Side-chain swaps in a minibinder against a Luteibacter protein

A leucine, the third of three in a row, lay in a loop of the target, a DNA-binding domain-containing protein from Luteibacter. The binder was a helical protein of 94 residues. All structures and effects on binding here were computed, so they are plausible estimates rather than measurements.

Target sequence: MKLVDLQRALLASLNDAGTPVTADPRGVRVYANNHRGQLLGSLRDTYERVALWMGDEVFETLALAYIDQNPSAAWSLNHYGQSFPAYLAGACPLPDPVAELAWLDHALRQTFYSHDVVPLALREAAVIDWEQANFAFVPSLRFGHVHTNAAAIWSALSAGTHPPTPSLLLAPAAVRVWRSELSPRFVSMPPHETASLDLAMAGGTFGDICALLNTHMPDGDTAATAAQLLREWFEDGLVVSVA

Starting binder: SKIKEFKDLLKELRDLQIEKLGIDDEENKELLELYSENSMSFQDFYDALSVKDNPEEYLETIKNLIKSYSDDEEVVEEVIELRKKIVDFVLKNS

A model of the two together, with the target as the first chain:
């Protein structure tokens, strides 16, 4: 049933583009439609929750319009559609969280294109001087900010449950995205973790993180907070090496 | 403390949005927990908002979202005024 409806929508889209699938005798038109179909397939694979959110017909219409404006396929198909979230922000403005859903879909998909690594367990770390220790994180690790409850909507769509009504967050939430073995993951970060992770990814030492936390938490227990961040990063498998 | 003042503004905004817009938003409850006194920096909030270069564009985007919850112009202006106050607080203290 749904597959038949998708096939009908695709065929209708191709006919509206002036390339009748059943009547085209030209290899050039078939080649052009196959390339356009490959790019649409790439966007659909990357932006699955976006398609679930907006419905297949609306998604295909907007995806094909994006493809027509972005015909450059000089890059790998795995990386095609990097600017699709920005396109959606213009085409589907708030209150629709779709651009933030697209960012999350893209970030999660990109974790599969990172090479495999074995994360370091904390008990295996052989650090002599933690104050001077630098982190190397798994190549799939990235983070960004959301202004809506798009992360909760994403999770509901992935679970096949009814998503919550779109809502605006009181302040932007930082979300980190990475891959644990074959499983893409994301979690929301408190601001002190966001600042510490950003610093560490830019080459800051654990000592720099402790100094940063001291600034952020004048009344807090910097040592306990730093230790908790360290444990969480190792438990989540974010760290490849530390020295 | 300025961090306590900021958190109080966020709680005020949440209460206003629940009362005036009818938003039941568990995600904002979780966000407030992430913005605990020990886990928040004004610089992190400032960097995250993308308001540094164009706070008026950010606030206009938020106003359009608020309008999706209410046709009452007075309610919309009340909510956006508080959001503007929060942005101004962050910019002043970052």
């Amino acid at each position: 049933m749904k597959l038949v409806d998708l096939q009908r929508a695709l065929l209708a889209s191709l006919n509206d583009a002036g390339t009748p699938v059943t009547a085209d005798p030209r290899g050039v038109r078939v080649y052009a439609n196959n390339h356009r179909g490959q790019l649409l397939g790439s966007l659909r694979d990357t932006y699955e929750r976006v398609a679930l959110w907006m419905g297949d017909e609306v998604f295909e219409t907007l995806a094909l319009a994006y493809i027509d404006q972005n015909p450059s396929a000089a890059w790998s198909l795995n990386h095609y559609g990097q600017s699709f979230p920005a396109y959606l922000a213009g085409a589907c403005p708030l209150p629709d969280p779709v651009a933030e859903l697209a960012w999350l879909d893209h970030a999660l998909r990109q974790t599969f294109y990172s090479h495999d690594v074995v994360p370091l367990a904390l008990r295996e770390a052989a650090v002599i001087d933690w104050e001077q220790a630098n982190f190397a994180f798994v190549p799939s690790l990235r983070f960004g900010h959301v202004h809506t409850n798009a992360a909760a909507i994403w999770s509901a769509l992935s679970a096949g449950t009814h998503p919550p009504t779109p809502s605006l967050l009181l302040a932007p939430a930082a979300v980190r995205v990475w891959r644990s073995e074959l499983s893409p993951r994301f979690v929301s970060m408190p601001p002190h973790e966001t600042a510490s992770l950003d610093l560490a990814m830019a080459g800051g030492t654990f000592g720099d993180i402790c100094a940063l936390l001291n600034t952020h938490m004048p009344d807090g227990d910097t040592a306990a907070t730093a230790a908790q961040l360290l444990r969480e990063w190792f438990e989540d498998g974010l760290v490849v090496s530390v020295a | 403390s300025k961090i306590k003042e900021f958190k109080d503004l966020l709680k005020e905004l949440r209460d206003l949005q629940i009362e005036k817009l009818g938003i039941d938003d568990e995600e904002n409850k979780e966000l407030l927990e992430l913005y605990s006194e020990n886990s928040m920096s004004f610089q992190d909030f400032y960097d995250a908002l993308s308001v540094k270069d164009n706070p008026e564009e950010y606030l206009e985007t938020i106003k359009n979202l608020i309008k999706s919850y209410s046709d009452d112009e007075e309610v919309v202006e009340e909510v956006i005024e508080l959001r503007k106050k929060i942005v101004d607080f962050v910019l002043k203290n970052s």

Each mutant carried one or more swaps in the binder and was compared with the reference, the best design up to that point. The starting binder, which could not be placed reliably on the target, was the first reference.

Swapping arginine 83 to leucine in helix 5 gave a mutant that ranked lower. Neither version had a dependable position on the target, so no contact could explain the difference.

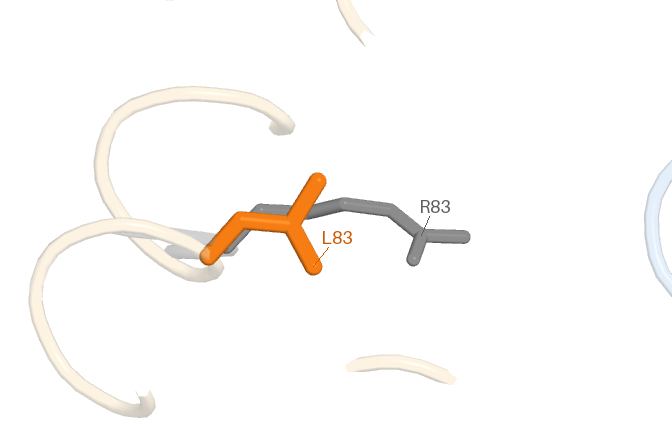
Arginine 83 to leucine, with the old side chain gray and the new one orange; target residues, blue elsewhere, were too distant to draw. Throughout, dashed lines are the polar contacts of just the one model drawn; the text follows the consensus of the predictions, so the two can differ.

A mutant combining asparagine 28 to phenylalanine, isoleucine 62 to valine and leucine 65 to tyrosine underperformed in silico. With new aromatic rings in helices 2 and 4, the binder's placement was still uncertain, so no contact explained the drop.

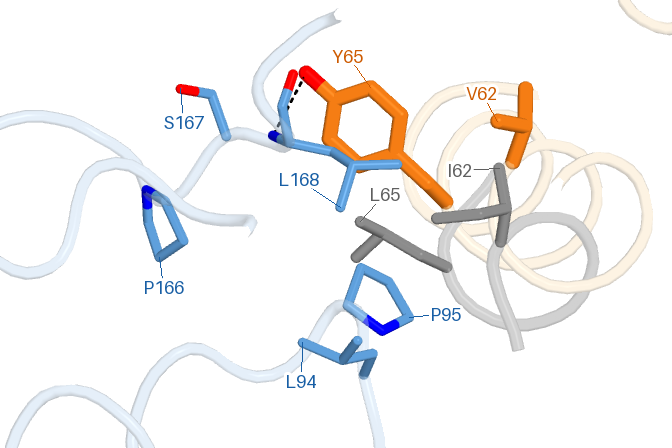
Leucine 65 to tyrosine and isoleucine 62 to valine, with target Leu94, Pro95 and Pro166 through Leu168.

With glutamine 43 to tyrosine, in helix 3, the mutant ranked far higher and became the reference. A well-defined complex appeared, in which Tyr43 lay against target His216. A broad, rigid ring probably offered a better packing surface than the flexible amide had.

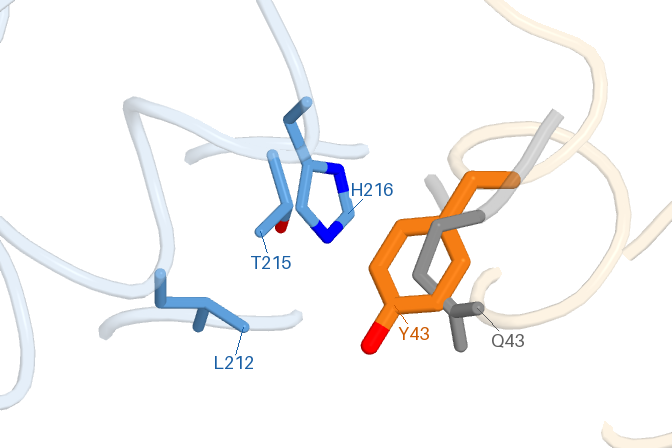
Glutamine 43 to tyrosine, beside target Leu212, Thr215 and His216.

Together, tyrosine 43 to arginine, aspartate 44 to tryptophan and arginine 83 to glutamate ranked far lower. In the reference, Tyr43 had touched target His216, Asp44 had hydrogen-bonded to that histidine, and Arg83 had bonded to the backbone of target Leu169. With all these side chains replaced, the complex lost definition, though no single swap could be blamed.

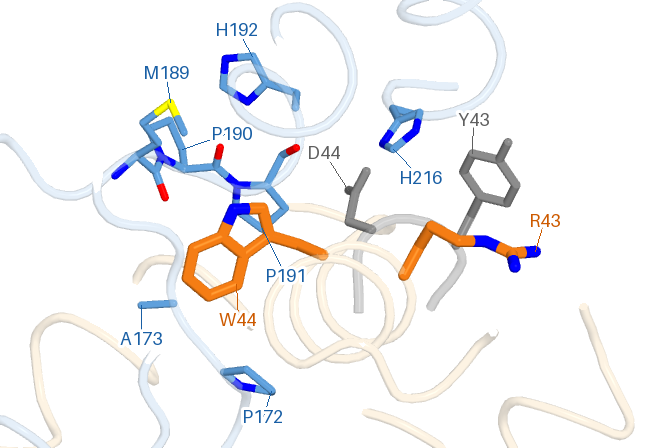
Aspartate 44 to tryptophan and tyrosine 43 to arginine, near target Pro172, Pro191, His192 and His216.

The mutant with arginine 14 to valine, serine 41 to glutamine and tyrosine 43 to histidine underperformed greatly in silico. Arg14 had rested on target Leu170, while Ser41 had grazed target His216, the partner of Tyr43. No reliable placement remained. Histidine's smaller, more polar ring may have been a poor substitute, but the other swaps could also have been responsible.

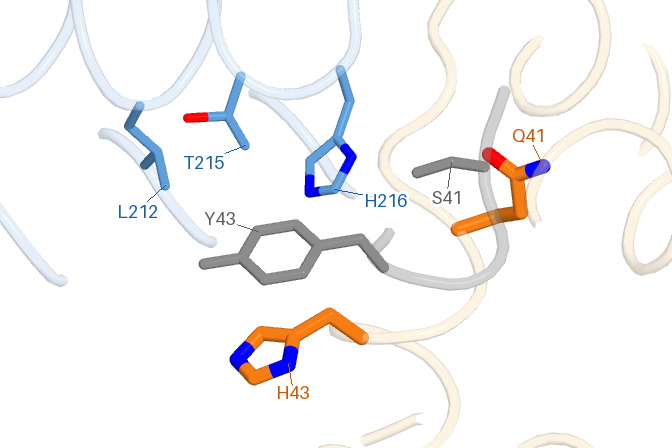
Tyrosine 43 to histidine and serine 41 to glutamine, with target Leu212, Thr215 and His216.

On its own, phenylalanine 45 to leucine ranked far lower. The ring, in helix 3, had packed against target Ala171, and without it the binder had no clear position. Since leucine is also hydrophobic, size or flatness seemed to matter here.

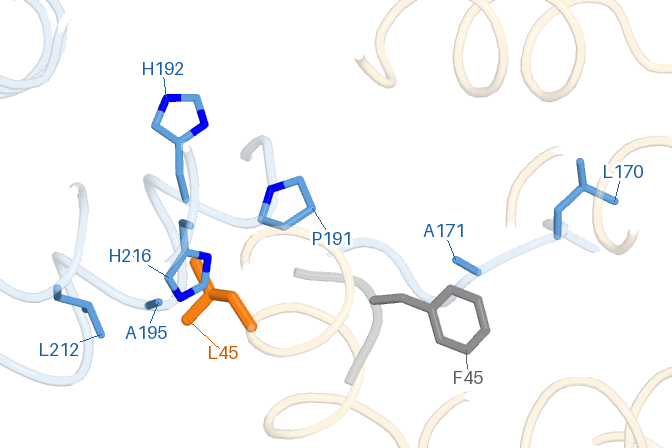
Phenylalanine 45 to leucine, among target Ala171, Pro191, Ala195, Leu212 and His216.

Three swaps in helix 3, serine 39 to glutamate, aspartate 47 to phenylalanine and leucine 49 to lysine, outperformed the reference in silico and were carried forward. Ser39 had lacked a steady partner, whereas the longer Glu39 hydrogen-bonded to the side chain and backbone of target His192. Position 47 traded a hydrogen bond with target His216 for nonpolar packing against target Ala171 and Pro172. Leu49 had touched that proline, and the positively charged Lys49 instead formed a salt bridge with target Asp198.

The binder also shifted. Its Tyr43 left target His216 for Ala171 and Pro191, its Phe42 gained target Pro191 and His192, and its Leu31 and Met40 lost contacts. The improvement belonged to the three swaps as a set.

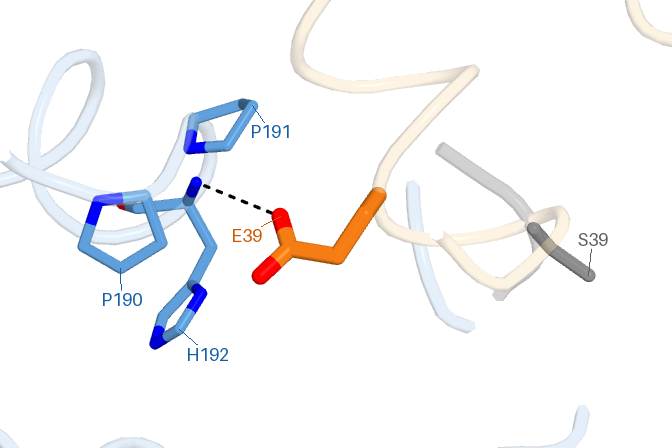
Serine 39 to glutamate, beside target Pro190, Pro191 and His192.

Against this new reference, tyrosine 35 to valine ranked far lower. Tyr35, in a binder loop, had leaned on target Pro191, and the mutant could not be placed with confidence. Aromatic rings pack well against proline, and the short valine probably could not reach it.

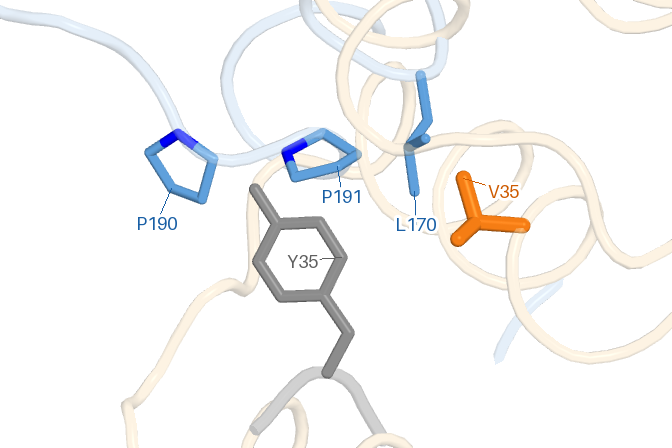
Tyrosine 35 to valine, with target Leu170, Pro190 and Pro191.

Combining leucine 13 to methionine, tyrosine 43 to asparagine and arginine 83 to tyrosine made the binder underperform by a wide margin in silico. All three original residues had held one target loop: Leu13 against Leu170, Tyr43 bonded to the backbone of Ala171, and Arg83 bonded to the backbone of Leu169 and Leu170. Disturbing them together may explain why no definite complex emerged.

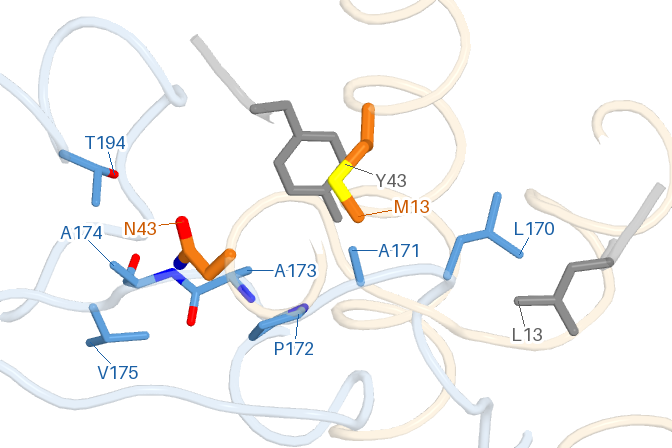
Tyrosine 43 to asparagine and leucine 13 to methionine, along target Leu170 through Val175.

Changing leucine 21 to arginine, in helix 1, sent the design far lower in the ranking. Leu21 had only brushed target Leu168, yet the binder's position became uncertain. So faint a contact did not explain the result.

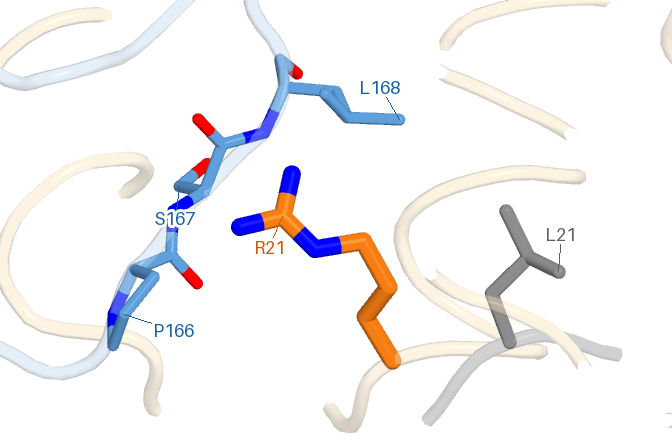
Leucine 21 to arginine, near target Pro166, Ser167 and Leu168.

Asparagine 28 to glutamine, in helix 2, underperformed heavily in silico. Asn28 had hydrogen-bonded to the backbone of target Leu168 and Leu170. Gln28 kept the packing and the bond to Leu168 but lost the bond to Leu170, and binder Glu39, Tyr46 and Arg83 also gave up contacts. Hydrogen bonds demand precise geometry, so one extra methylene probably put the amide out of register.

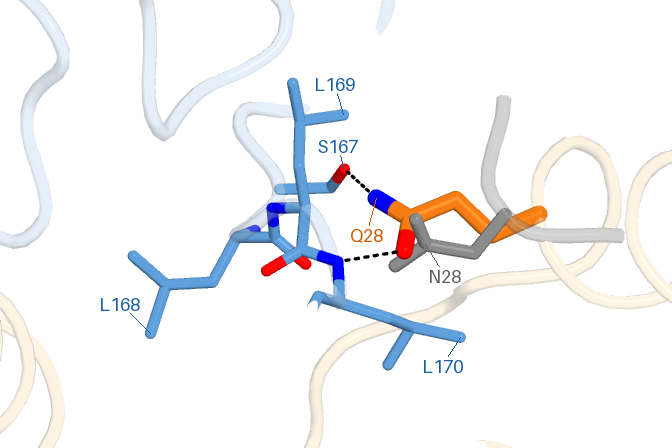
Asparagine 28 to glutamine, against target Ser167 through Leu170.

A mutant carrying tyrosine 43 to glutamate, phenylalanine 45 to tyrosine and tyrosine 69 to leucine ranked far below the reference. Glu43 still touched target Pro191 but no longer held Ala171. Tyr45 kept target Leu212 and His216 but lost Ala195, while Leu69 kept target Leu168 and added Asp96. Elsewhere, binder Phe42 gained packing and Glu39 lost contacts with target His192. The gains apparently did not offset the losses.

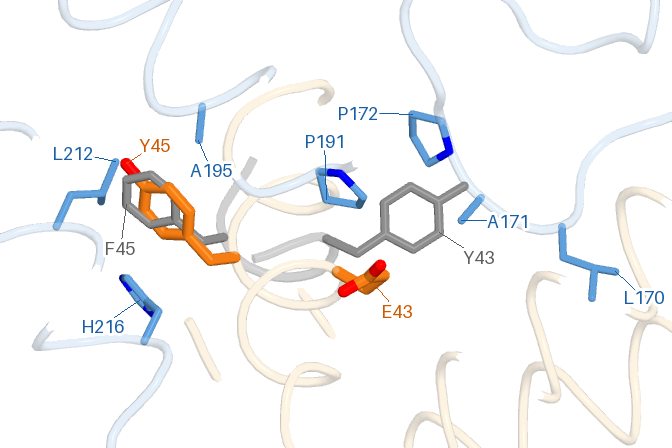
Phenylalanine 45 to tyrosine and tyrosine 43 to glutamate, among target Ala171, Pro191, Ala195, Leu212 and His216.

In helix 4, tyrosine 58 to phenylalanine, leucine 65 to phenylalanine and tyrosine 69 to isoleucine jointly underperformed by a large margin in silico. Tyr58 had covered target His147 and Pro172, Leu65 had nestled among target Asp96, His147, Thr148 and Leu168, and Tyr69 had also met Leu168. The replacements were all hydrophobic but gave no trustworthy complex, suggesting that shape mattered on this face.

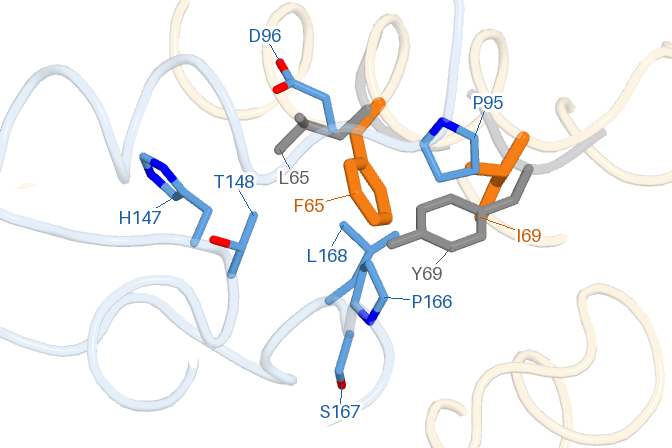
Leucine 65 to phenylalanine and tyrosine 69 to isoleucine, with target Asp96, His147, Thr148 and Leu168.

The swap of isoleucine 23 to leucine ranked far lower. From a binder loop, Ile23 had pressed against target Ser167 and Leu168, whereas the mutant had no settled placement. The two side chains differ only in branching, which hinted at a tight local fit.

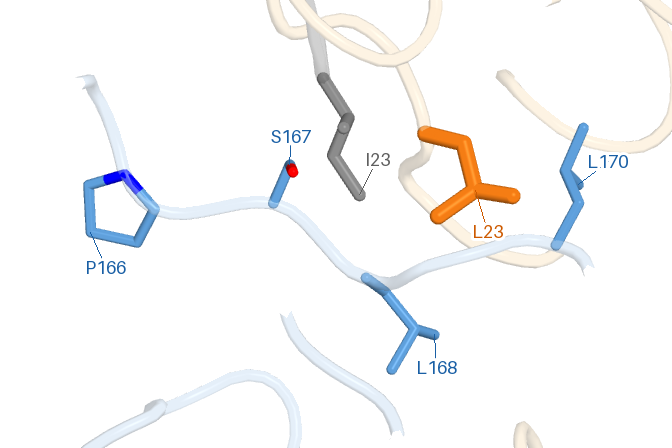
Isoleucine 23 to leucine, beside target Pro166, Ser167, Leu168 and Leu170.

Asparagine 38 to aspartate, in helix 3, ranked about level with the reference and was not kept. Both side chains lay against target Met217, so that contact seemed indifferent to the added charge. New packing by binder Glu27 on target Leu169 and binder Tyr69 on target Pro166 brought no clear benefit.

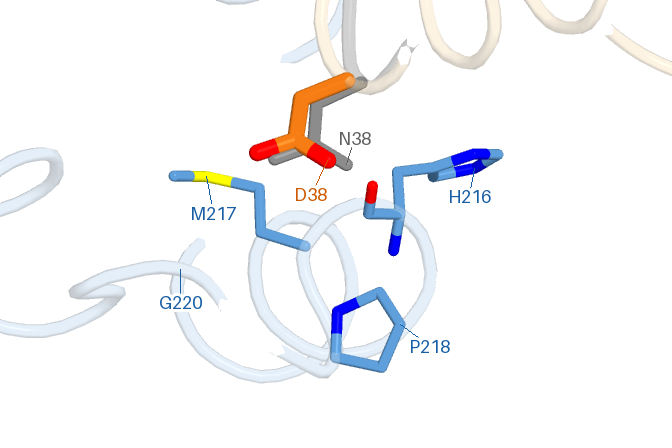
Asparagine 38 to aspartate, near target His216, Met217, Pro218 and Gly220.

Swapping tyrosine 43 to glutamine gave a mutant that ranked far lower. This restored the starting residue in place of a side chain that had packed against target Ala171 and Pro191 and hydrogen-bonded to the Ala171 backbone. The complex became uncertain again. Made alone, the swap showed that the tyrosine still mattered after the binder had shifted, probably through its ring, its hydroxyl or both.

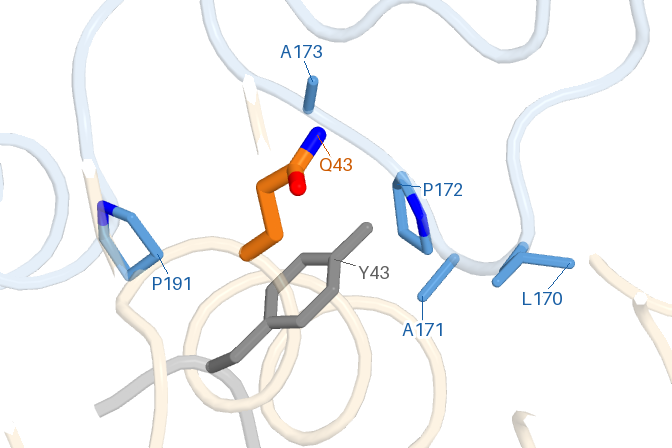
Tyrosine 43 to glutamine, with target Leu170 through Ala173 and Pro191.

Glutamate 27 to arginine, in helix 2, left the ranking essentially unchanged, and the reference stood. The side chain moved from target Asn149 to Leu169, binder Asp25 gained a hydrogen bond to Asn149, and binder Tyr46 lost touch with target Phe143. Tolerance of a charge reversal suggested that charge mattered little here.

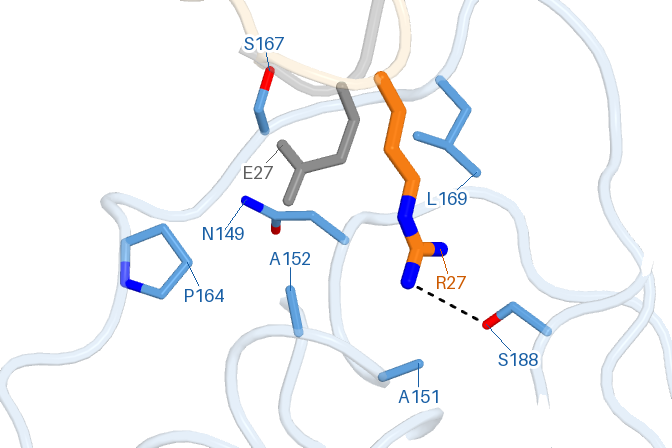
Glutamate 27 to arginine, near target Asn149, Ala152, Ser167 and Leu169.

With leucine 32 to phenylalanine, in helix 2, the mutant underperformed greatly in silico. Leu32 had packed against target Leu170, which the larger ring only grazed. Binder Leu10 also lost that leucine, and binder Tyr35 moved from target Pro191 to Ala171. The extra bulk probably disturbed a snug fit around Leu170.

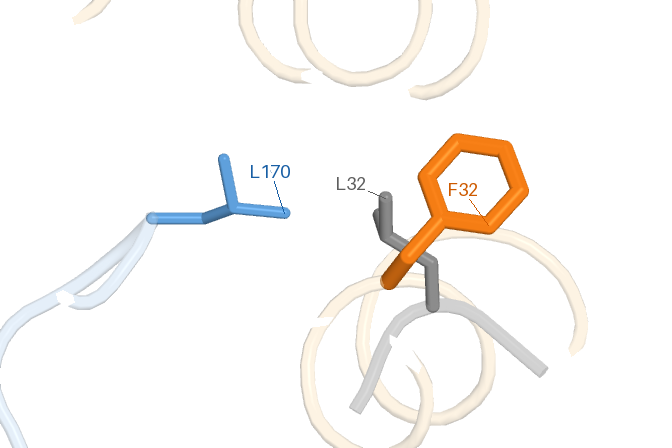
Leucine 32 to phenylalanine, beside target Leu170.

The best design overall carried glutamine 43 to tyrosine, serine 39 to glutamate, aspartate 47 to phenylalanine and leucine 49 to lysine. It ranked far higher than the starting binder and had a confidently predicted interface.

Final binder: SKIKEFKDLLKELRDLQIEKLGIDDEENKELLELYSENEMSFYDFYFAKSVKDNPEEYLETIKNLIKSYSDDEEVVEEVIELRKKIVDFVLKNS

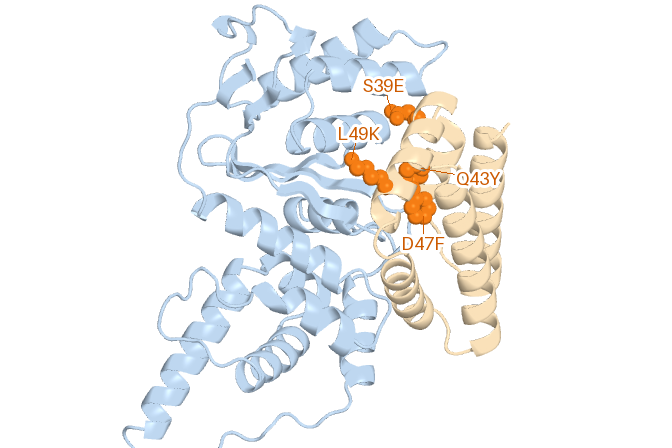
The whole final complex, with the target pale blue, the binder pale orange and the swapped side chains as orange spheres.

The predictions favored a binder that gripped the target's leucine loop by both side chains and backbone. Binder Leu10, Leu13 and Leu32 surrounded target Leu170, binder Ile23, Leu65 and Tyr69 met target Leu168, and the binder's short Asn28 amide and long Arg83 supplied hydrogen bonds to the loop's backbone. They also favored aromatic rings in and beside helix 3: tyrosine at 35 against target Pro191, tyrosine at 43 spanning target Ala171 and Pro191, and phenylalanine at 45 against target Ala195, Leu212 and His216. An acid at 39, a ring at 47 and a base at 49 were favored as a set, facing target His192, Pro172 and Asp198 respectively.

Binder positions 27 and 38 tolerated changes in charge. The predictions disfavored removing the rings at 35, 43 or 45, lengthening the amide at 28, adding bulk at 32, altering the branching at 23 and placing arginine at 21.